We begin with a nanobody of 116 residues, modelled against a HAD family hydrolase from Chloroflexota.

The target: MNIFFDTDYTILGVDGSLRPHVRELFQYLTLRGHKIYIWSGNGIRTKDIEKHRLSNFVTEYFEKPVHDYWANTSRLPTEDHPDVVIDDNLEIVAILGGIWVNQYYFPNKADIEMKAVKEIIRDIELSGTSENPRFRQLKF

The starting nanobody: QVQLQESGGGLVQAGGSLRLSCVASGRNSNLDLMVWFRQAPGKERKFVAAILGSITNYAESVKGRFTISRDNAKNTVHLQMNSLKPEDTAVYYCHSRNTVTTRDYWGKGTQVTVSS

Here is the predicted structure of the unmutated complex.
């Protein structure tokens, strides 16, 4: 699957610190043959991902649309369209299909949201769906 | 729509103080995340301080010197900067994050220059 991660307040806190378990999740996704994409409403985030030594996992970086998500996402190369979006914004998750996560503002070593994302991805791998309320299957 | 306007920047001697203000026009509440960032010439934008409700967070380089506060009656966030150092020289940006809609807003910035 093409898995798109939002940056700010999804995998990065307000100070640019990495959310717990992101590396472990990226390792799992790569091992399972998924493609990892990074996008942001704040431009191309290559340097922020490089600072955390995660660049090896990333297939491509895009600028995230801030509105008209379906129309603007459809302009990406066909091979780079999202199958699952990981985001703290419920609207983009509901429109594009994906996994909603609680917002990550301040460093918190006890945060386990990325572990919950992993379990939802495992559900999708096994059965094509998940009963987890964070999951929104793509709809028209 | 929220618009953010910073003020209070200027030139100050090392050891001096400045108070920055960020006024929000439109919706602003203590439920919004309000953040100060700064950007020195040729460098990346860096986190300075944040406030969400009663919770505050500071970059290590400013702890004990800078204080973030919010005046909800005036839709204003302040950054009190004490014991200023030449390395505090930067353009200071106000950022707002609506925690319900997850929309981001940015001010145009205000220059702070600390001379030796």
């Amino acid at each position: 699957m093409n898995i798109f991660f939002d940056t700010d307040y999804t995998i990065l806190g307000v100070d640019g610190s990495l959310r717990p378990h992101v590396r472990e999740l990226f390792q799992y996704l790569t091992l399972r043959g998924h493609k990892i994409y990074i996008w942001s409403g704040n431009g191309i985030r290559t340097k922020d991902i490089e600072k955390h030594r995660l660049s090896n996992f990333v297939t491509e970086y895009f600028e995230k649309p801030v509105h008209d998500y379906w129309a603007n996402t459809s302009r990406l190369p066909t091979e780079d369209h999202p199958d699952v979006v990981i985001d703290d914004n419920l609207e983009i998750v509901a429109i594009l299909g994906g996994i909603w996560v609680n917002q990550y503002y301040f460093p918190n070593k006890a945060d386990i949201e990325m572990k919950a994302v992993k379990e939802i991805i495992r559900d999708i791998e096994l059965s094509g769906t998940s009963e987890n309320p964070r999951f929104r299957q793509l709809k028209f | 729509q929220v618009q953010l306007q910073e003020s209070g920047g200027g030139l100050v001697q090392a050891g001096g103080s400045l108070r920055l203000s960020c006024v929000a026009s439109g919706r602003n509440s203590n439920l919004d995340l309000m953040v100060w960032f700064r950007q020195a010439p040729g460098k990346e934008r860096k986190f300075v301080a944040a406030i969400l409700g009663s919770i505050t967070n500071y970059a290590e380089s400013v702890k004990g010197r800078f204080t973030i506060s919010r005046d909800n009656a005036k839709n204003t966030v302040h950054l009190q900067m004490n014991s200023l150092k030449p390395e505090d020289t930067a353009v200071y940006y106000c950022h707002s994050r609506n925690t319900v809609t997850t929309r981001d807003y940015w001010g145009k910035g205000t220059q702070v220059t600390v001379s030796s």

Residues are numbered sequentially along each chain, not by an antibody scheme. Every structure and change in binding here comes from prediction, with nothing measured at the bench.

The nanobody sits mostly on target loops. Its Leu33, in CDR1, lies against the target's Tyr9, Tyr105 and Phe106, while CDR2 gathers around Phe106. The binder's Val35 and Phe47 cover target Val14, and its Glu44 pairs with target Lys51, though close to the like-charged Asp48. From CDR3, His95 hydrogen-bonds to Tyr9, Arg97 forms a salt bridge with Asp88, and the backbone of Thr99 bonds to Gln103.

## Round 1: position 35

Our first replacement, Val35 to Leu in CDR1, is predicted to destabilize the complex severely. Valine rests on the target's Val14; with leucine, no reliable binding pose emerges. Both are hydrophobic, so the longer side chain may simply lack room. We keep valine.

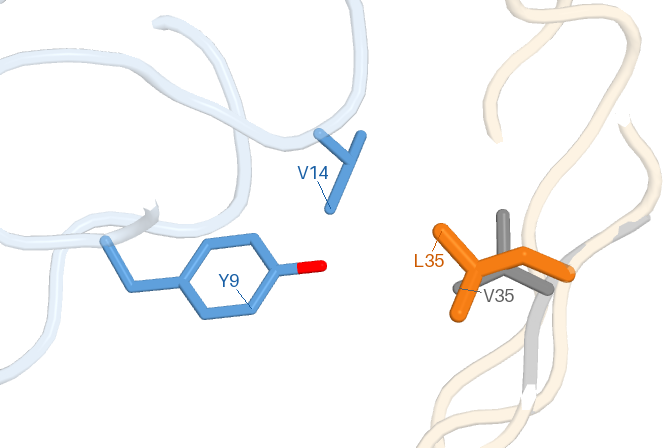
Val35 to Leu near target Tyr9 and Val14, with the old side chain gray, the new one orange and target residues blue. Throughout, dashed lines are the polar contacts of just the one model drawn; the text counts only contacts that most of the models share.

## Round 2: position 33

With Leu33 to Tyr, computed binding goes down sharply. Tyrosine keeps leucine's contacts with target Tyr9 and Tyr105 and adds a hydrogen bond to Tyr9, but loses Phe106. The binder's Arg97 and Thr99 also stop packing on Tyr105, and Phe37 replaces Ala50 against target Val14. The bulky ring seems to disturb more than its new bond repays, so leucine stays.

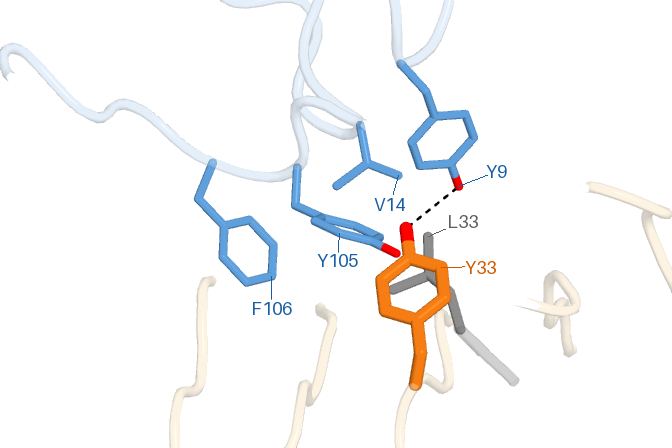
Leu33 to Tyr, with target Tyr9, Val14, Tyr105 and Phe106.

## Round 3: position 97

Changing Arg97 to Thr in CDR3 is predicted to be strongly deleterious. Arginine lies along the target's Tyr9 and Tyr105 and pairs its charge with Asp88. Threonine, short and neutral, probably cannot do both jobs, and the nanobody can no longer be placed with confidence. We drop it.

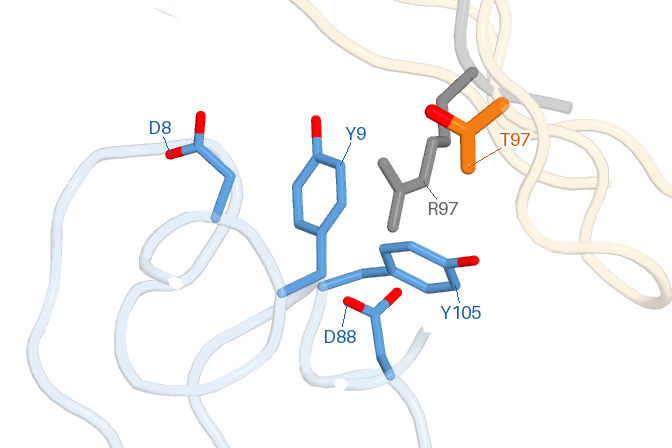
Arg97 to Thr, beside target Asp8, Tyr9, Asp88 and Tyr105.

## Round 4: position 52

Leu52 to Pro, in CDR2, is predicted to impair binding greatly. Leucine sits against target Tyr105 and Phe106, whereas the proline variant has no dependable pose. Proline offers less reach and restricts the backbone, and either could be responsible. Leucine remains.

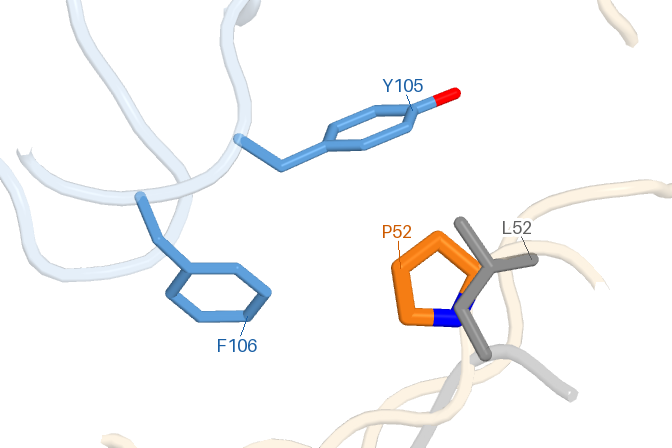
Leu52 to Pro, with target Tyr105 and Phe106.

## Round 5: position 57

Next comes Asn57 to Val, also in CDR2, and computed binding falls steeply. Both residues touch target Phe106, so the contacts do not explain the drop. Making a side chain hydrophobic beside an aromatic ring is evidently no guarantee of a gain. We stay with the starting design.

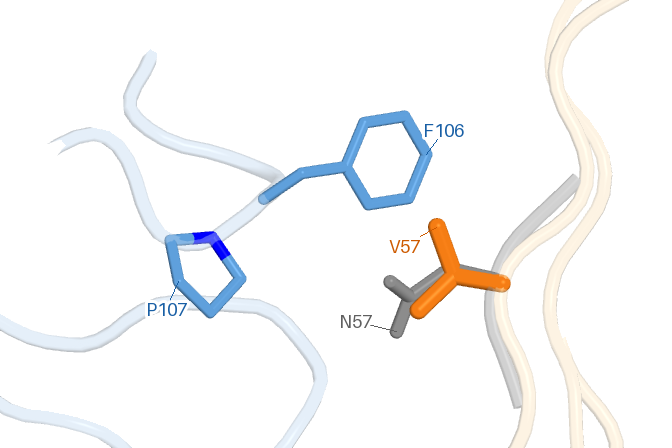
Asn57 to Val, near target Phe106 and Pro107.

## Round 6: position 35

Val35 to Ile is predicted to destabilize the complex. Isoleucine still meets target Val14, and the binder's Leu33 now reaches it too, but His95 loses its hydrogen bond to target Tyr9. Taken with the leucine result, this suggests a tight space where one extra carbon unsettles the neighbours. Valine holds its place.

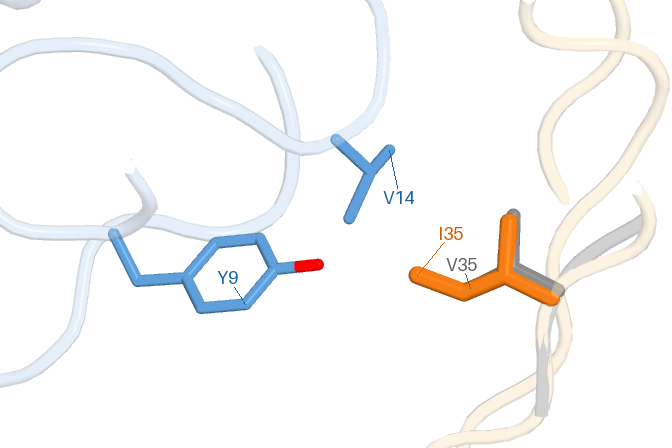
Val35 to Ile, with target Tyr9 and Val14.

## Round 7: position 57

Asn57 to His is predicted to improve binding. Asparagine touches only Phe106 on the target; histidine keeps that contact, extends to Pro107 and Asp15, and hydrogen-bonds to Asp15. Elsewhere, the binder's Thr102 eases away from Asp88. A flat ring with polar nitrogens seems well suited to a spot between an aromatic residue and an acid. This becomes the best design so far, and we carry His57 forward.

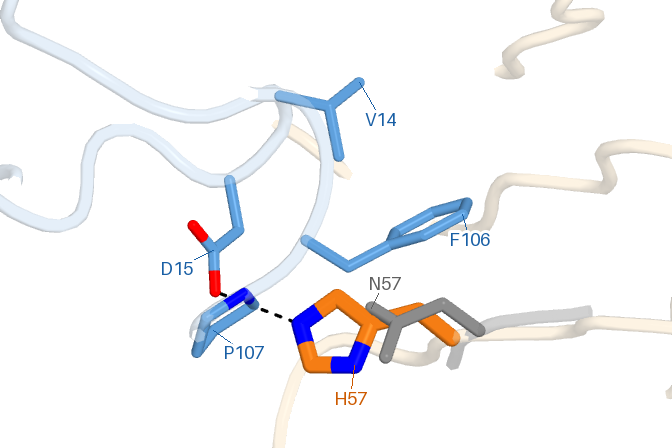
Asn57 to His, among target Val14, Asp15, Phe106 and Pro107.

## Round 8: position 97

When we take Arg97 to Ile, computed binding goes down. Isoleucine retains target Tyr9 but gives up Tyr105 and the Asp88 salt bridge, and the binder's His95 loses its bond to Tyr9. Its Thr102 settles against Asp88 and hydrogen-bonds to Asn89, apparently without making up the difference. Arginine stays.

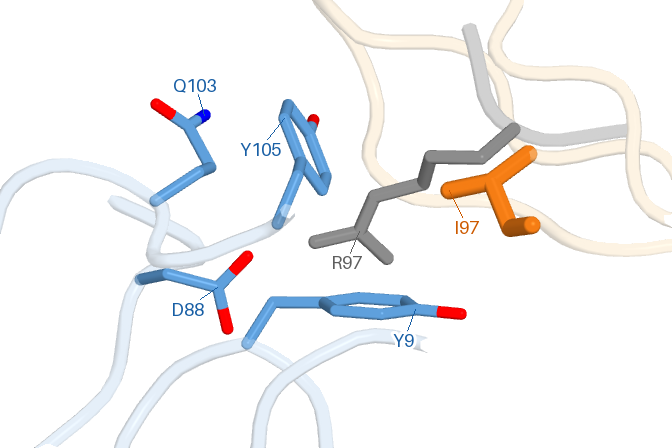
Arg97 to Ile, with target Tyr9, Asp88, Gln103 and Tyr105.

## Round 9: position 33

Leu33 to Ser is predicted to be highly deleterious. No trustworthy pose is found, so we can reason only from what leucine does: it fills the space among target Tyr9, Tyr105 and Phe106. A small polar side chain would probably leave those rings poorly covered. We discard it.

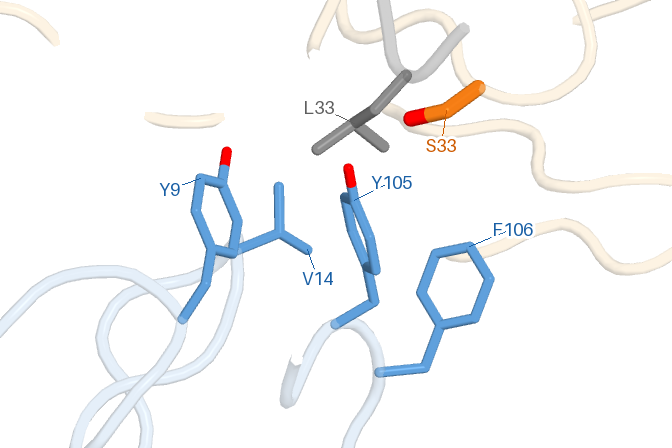
Leu33 to Ser, near target Tyr9, Val14, Tyr105 and Phe106.

## Round 10: position 102

In CDR3, Thr102 to Gln is predicted to impair binding. In the best design so far, threonine only grazes target Asp88, Asn89 and Gln103. Glutamine rests on Asn89 and hydrogen-bonds to the backbone of Asp88 and Asn89, so the contacts alone would point the other way. Perhaps fixing a flexible side chain and stripping its water costs more than the bonds return. Threonine remains.

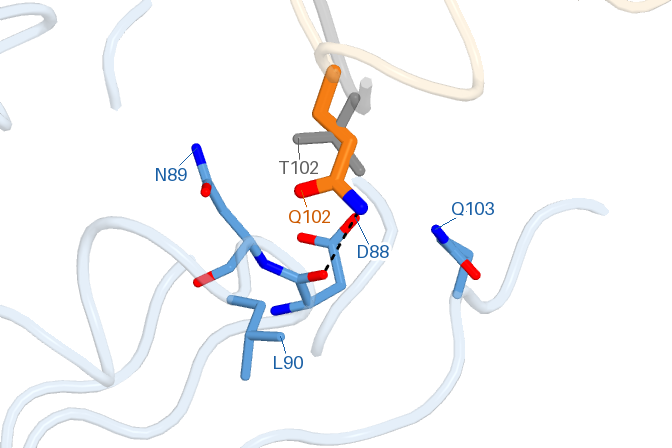
Thr102 to Gln, beside target Asp88, Asn89, Leu90 and Gln103.

## Round 11: position 33

Computed binding drops heavily with Leu33 to Lys. Leucine's contacts with the target's aromatic rings give way to an uncertain pose. Lysine has a hydrocarbon stem, but its charged tip is likely a poor match for this largely nonpolar patch. We leave the design unchanged.

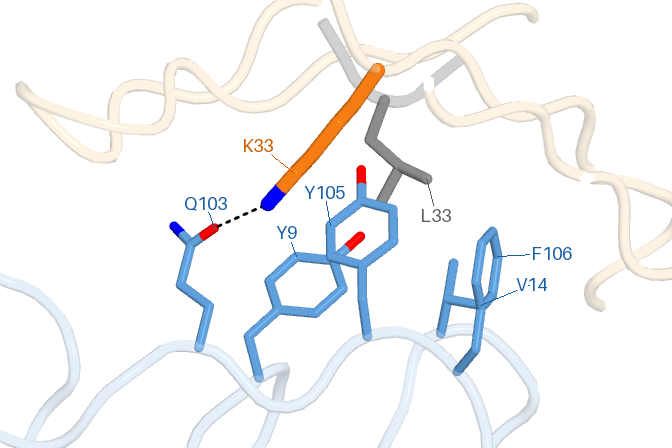
Leu33 to Lys, with target Tyr9, Val14, Gln103, Tyr105 and Phe106.

## Round 12: position 97

Arg97 to Ala is predicted to destabilize the complex substantially. Alanine just brushes target Tyr9, leaving Tyr105 and Asp88 behind. The binder's Thr102 moves against Asp88 and Asn89, and its Asp104 bonds to target Asn42, without rescuing the design. Isoleucine costs less than alanine or threonine, which suggests that nonpolar bulk does part of arginine's work. We keep arginine.

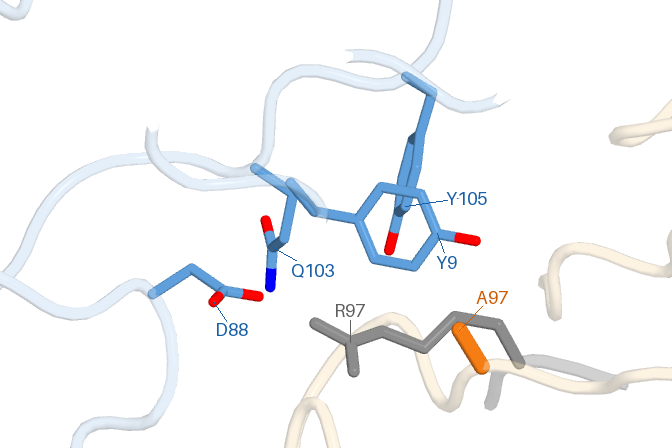
Arg97 to Ala, near target Tyr9, Asp88, Gln103 and Tyr105.

## Round 13: position 95

His95 to Tyr, in CDR3, is predicted to be beneficial. Both side chains hydrogen-bond to target Tyr9. What changes is the neighbourhood: the binder's Arg97 gains a hydrogen bond to Tyr105, while its Ala50 loses touch with Val14. The longer ring may hold Tyr9 in a way that seats CDR3 better, though that is an inference. With Tyr95 joining His57, we have a new best design so far.

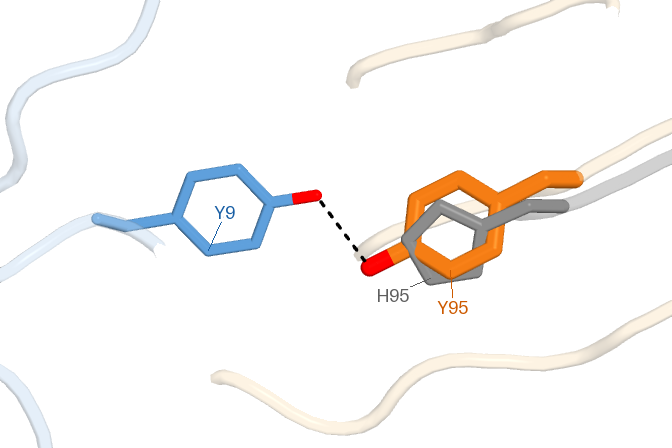
His95 to Tyr, beside target Tyr9.

## Round 14: position 33

For Leu33 to Val, computed binding goes down. Valine keeps target Tyr105 and Phe106 but trades Tyr9 for Val14. The binder's Asp32 gains hydrogen bonds to Gln103 and Tyr105, yet its Val35 leaves Val14, and its Thr99 lets go of Gln103 and Tyr105. Valine seems to have suitable chemistry without the reach to span the whole aromatic cluster. Leucine stays.

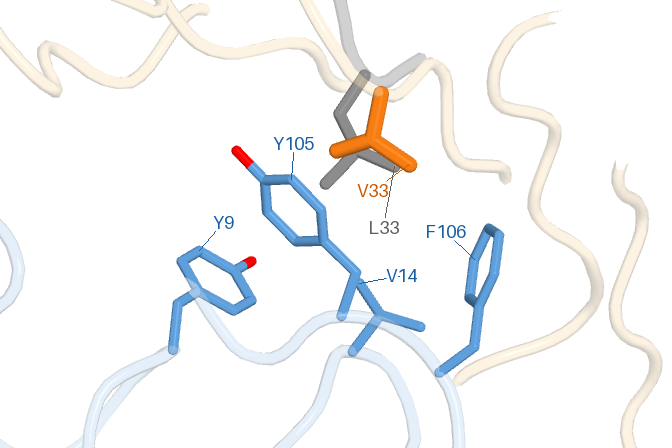
Leu33 to Val, with target Tyr9, Val14, Tyr105 and Phe106.

## Round 15: position 57

His57 to Lys is predicted to impair binding severely. We might expect lysine to pair with target Asp15, but it touches only Phe106 and Pro107, and histidine's hydrogen bond is gone. The binder's Glu44 also comes close to target Asp48, bringing like charges together. Placing a polar group precisely seems to matter more here than offering a positive charge, and we retain histidine.

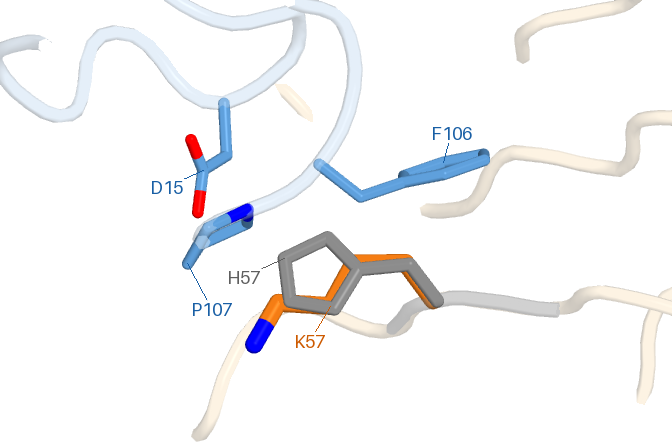
His57 to Lys, near target Asp15, Phe106 and Pro107.

## What this target wants

The best design overall carries Asn57 to His and His95 to Tyr. It is predicted to bind better than the start, with a confidently modelled interface.

Its sequence: QVQLQESGGGLVQAGGSLRLSCVASGRNSNLDLMVWFRQAPGKERKFVAAILGSITHYAESVKGRFTISRDNAKNTVHLQMNSLKPEDTAVYYCYSRNTVTTRDYWGKGTQVTVSS

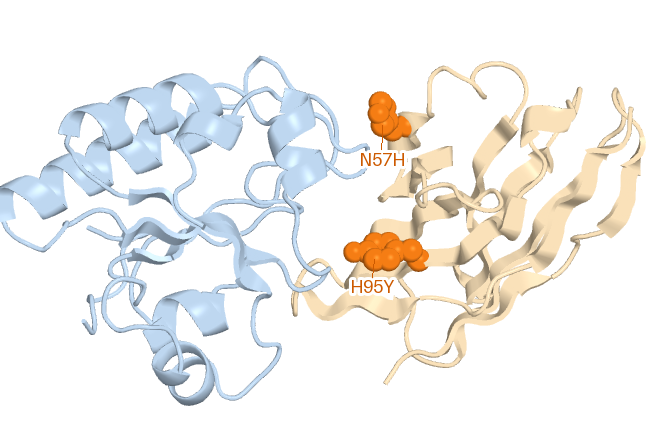
The whole final complex, with the target pale blue, the binder pale orange and the side chains changed by Asn57 to His and His95 to Tyr as orange spheres.

The predictions favor closely fitted hydrophobic side chains over the target's Tyr9, Tyr105, Phe106 and Val14. On the binder, that means leucine at 33 and 52, and valine rather than anything larger at 35. Its Phe47, Ala50 and Ile55 add to this surface, and the backbone of Thr99 holds target Gln103, though none of these is varied here.

They also favor polar residues with the shape to reach a partner: histidine at 57, bonding to target Asp15 while lying on Phe106 and Pro107; tyrosine at 95, bonding to Tyr9; and arginine at 97, running along Tyr9 and Tyr105 to Asp88.

The predictions argue against shrinking, enlarging or charging binder position 33, shortening and neutralizing 97, placing proline at 52, or using valine or lysine at 57. And as Tyr33 and Gln102 show, an added hydrogen bond is not enough by itself to raise computed binding.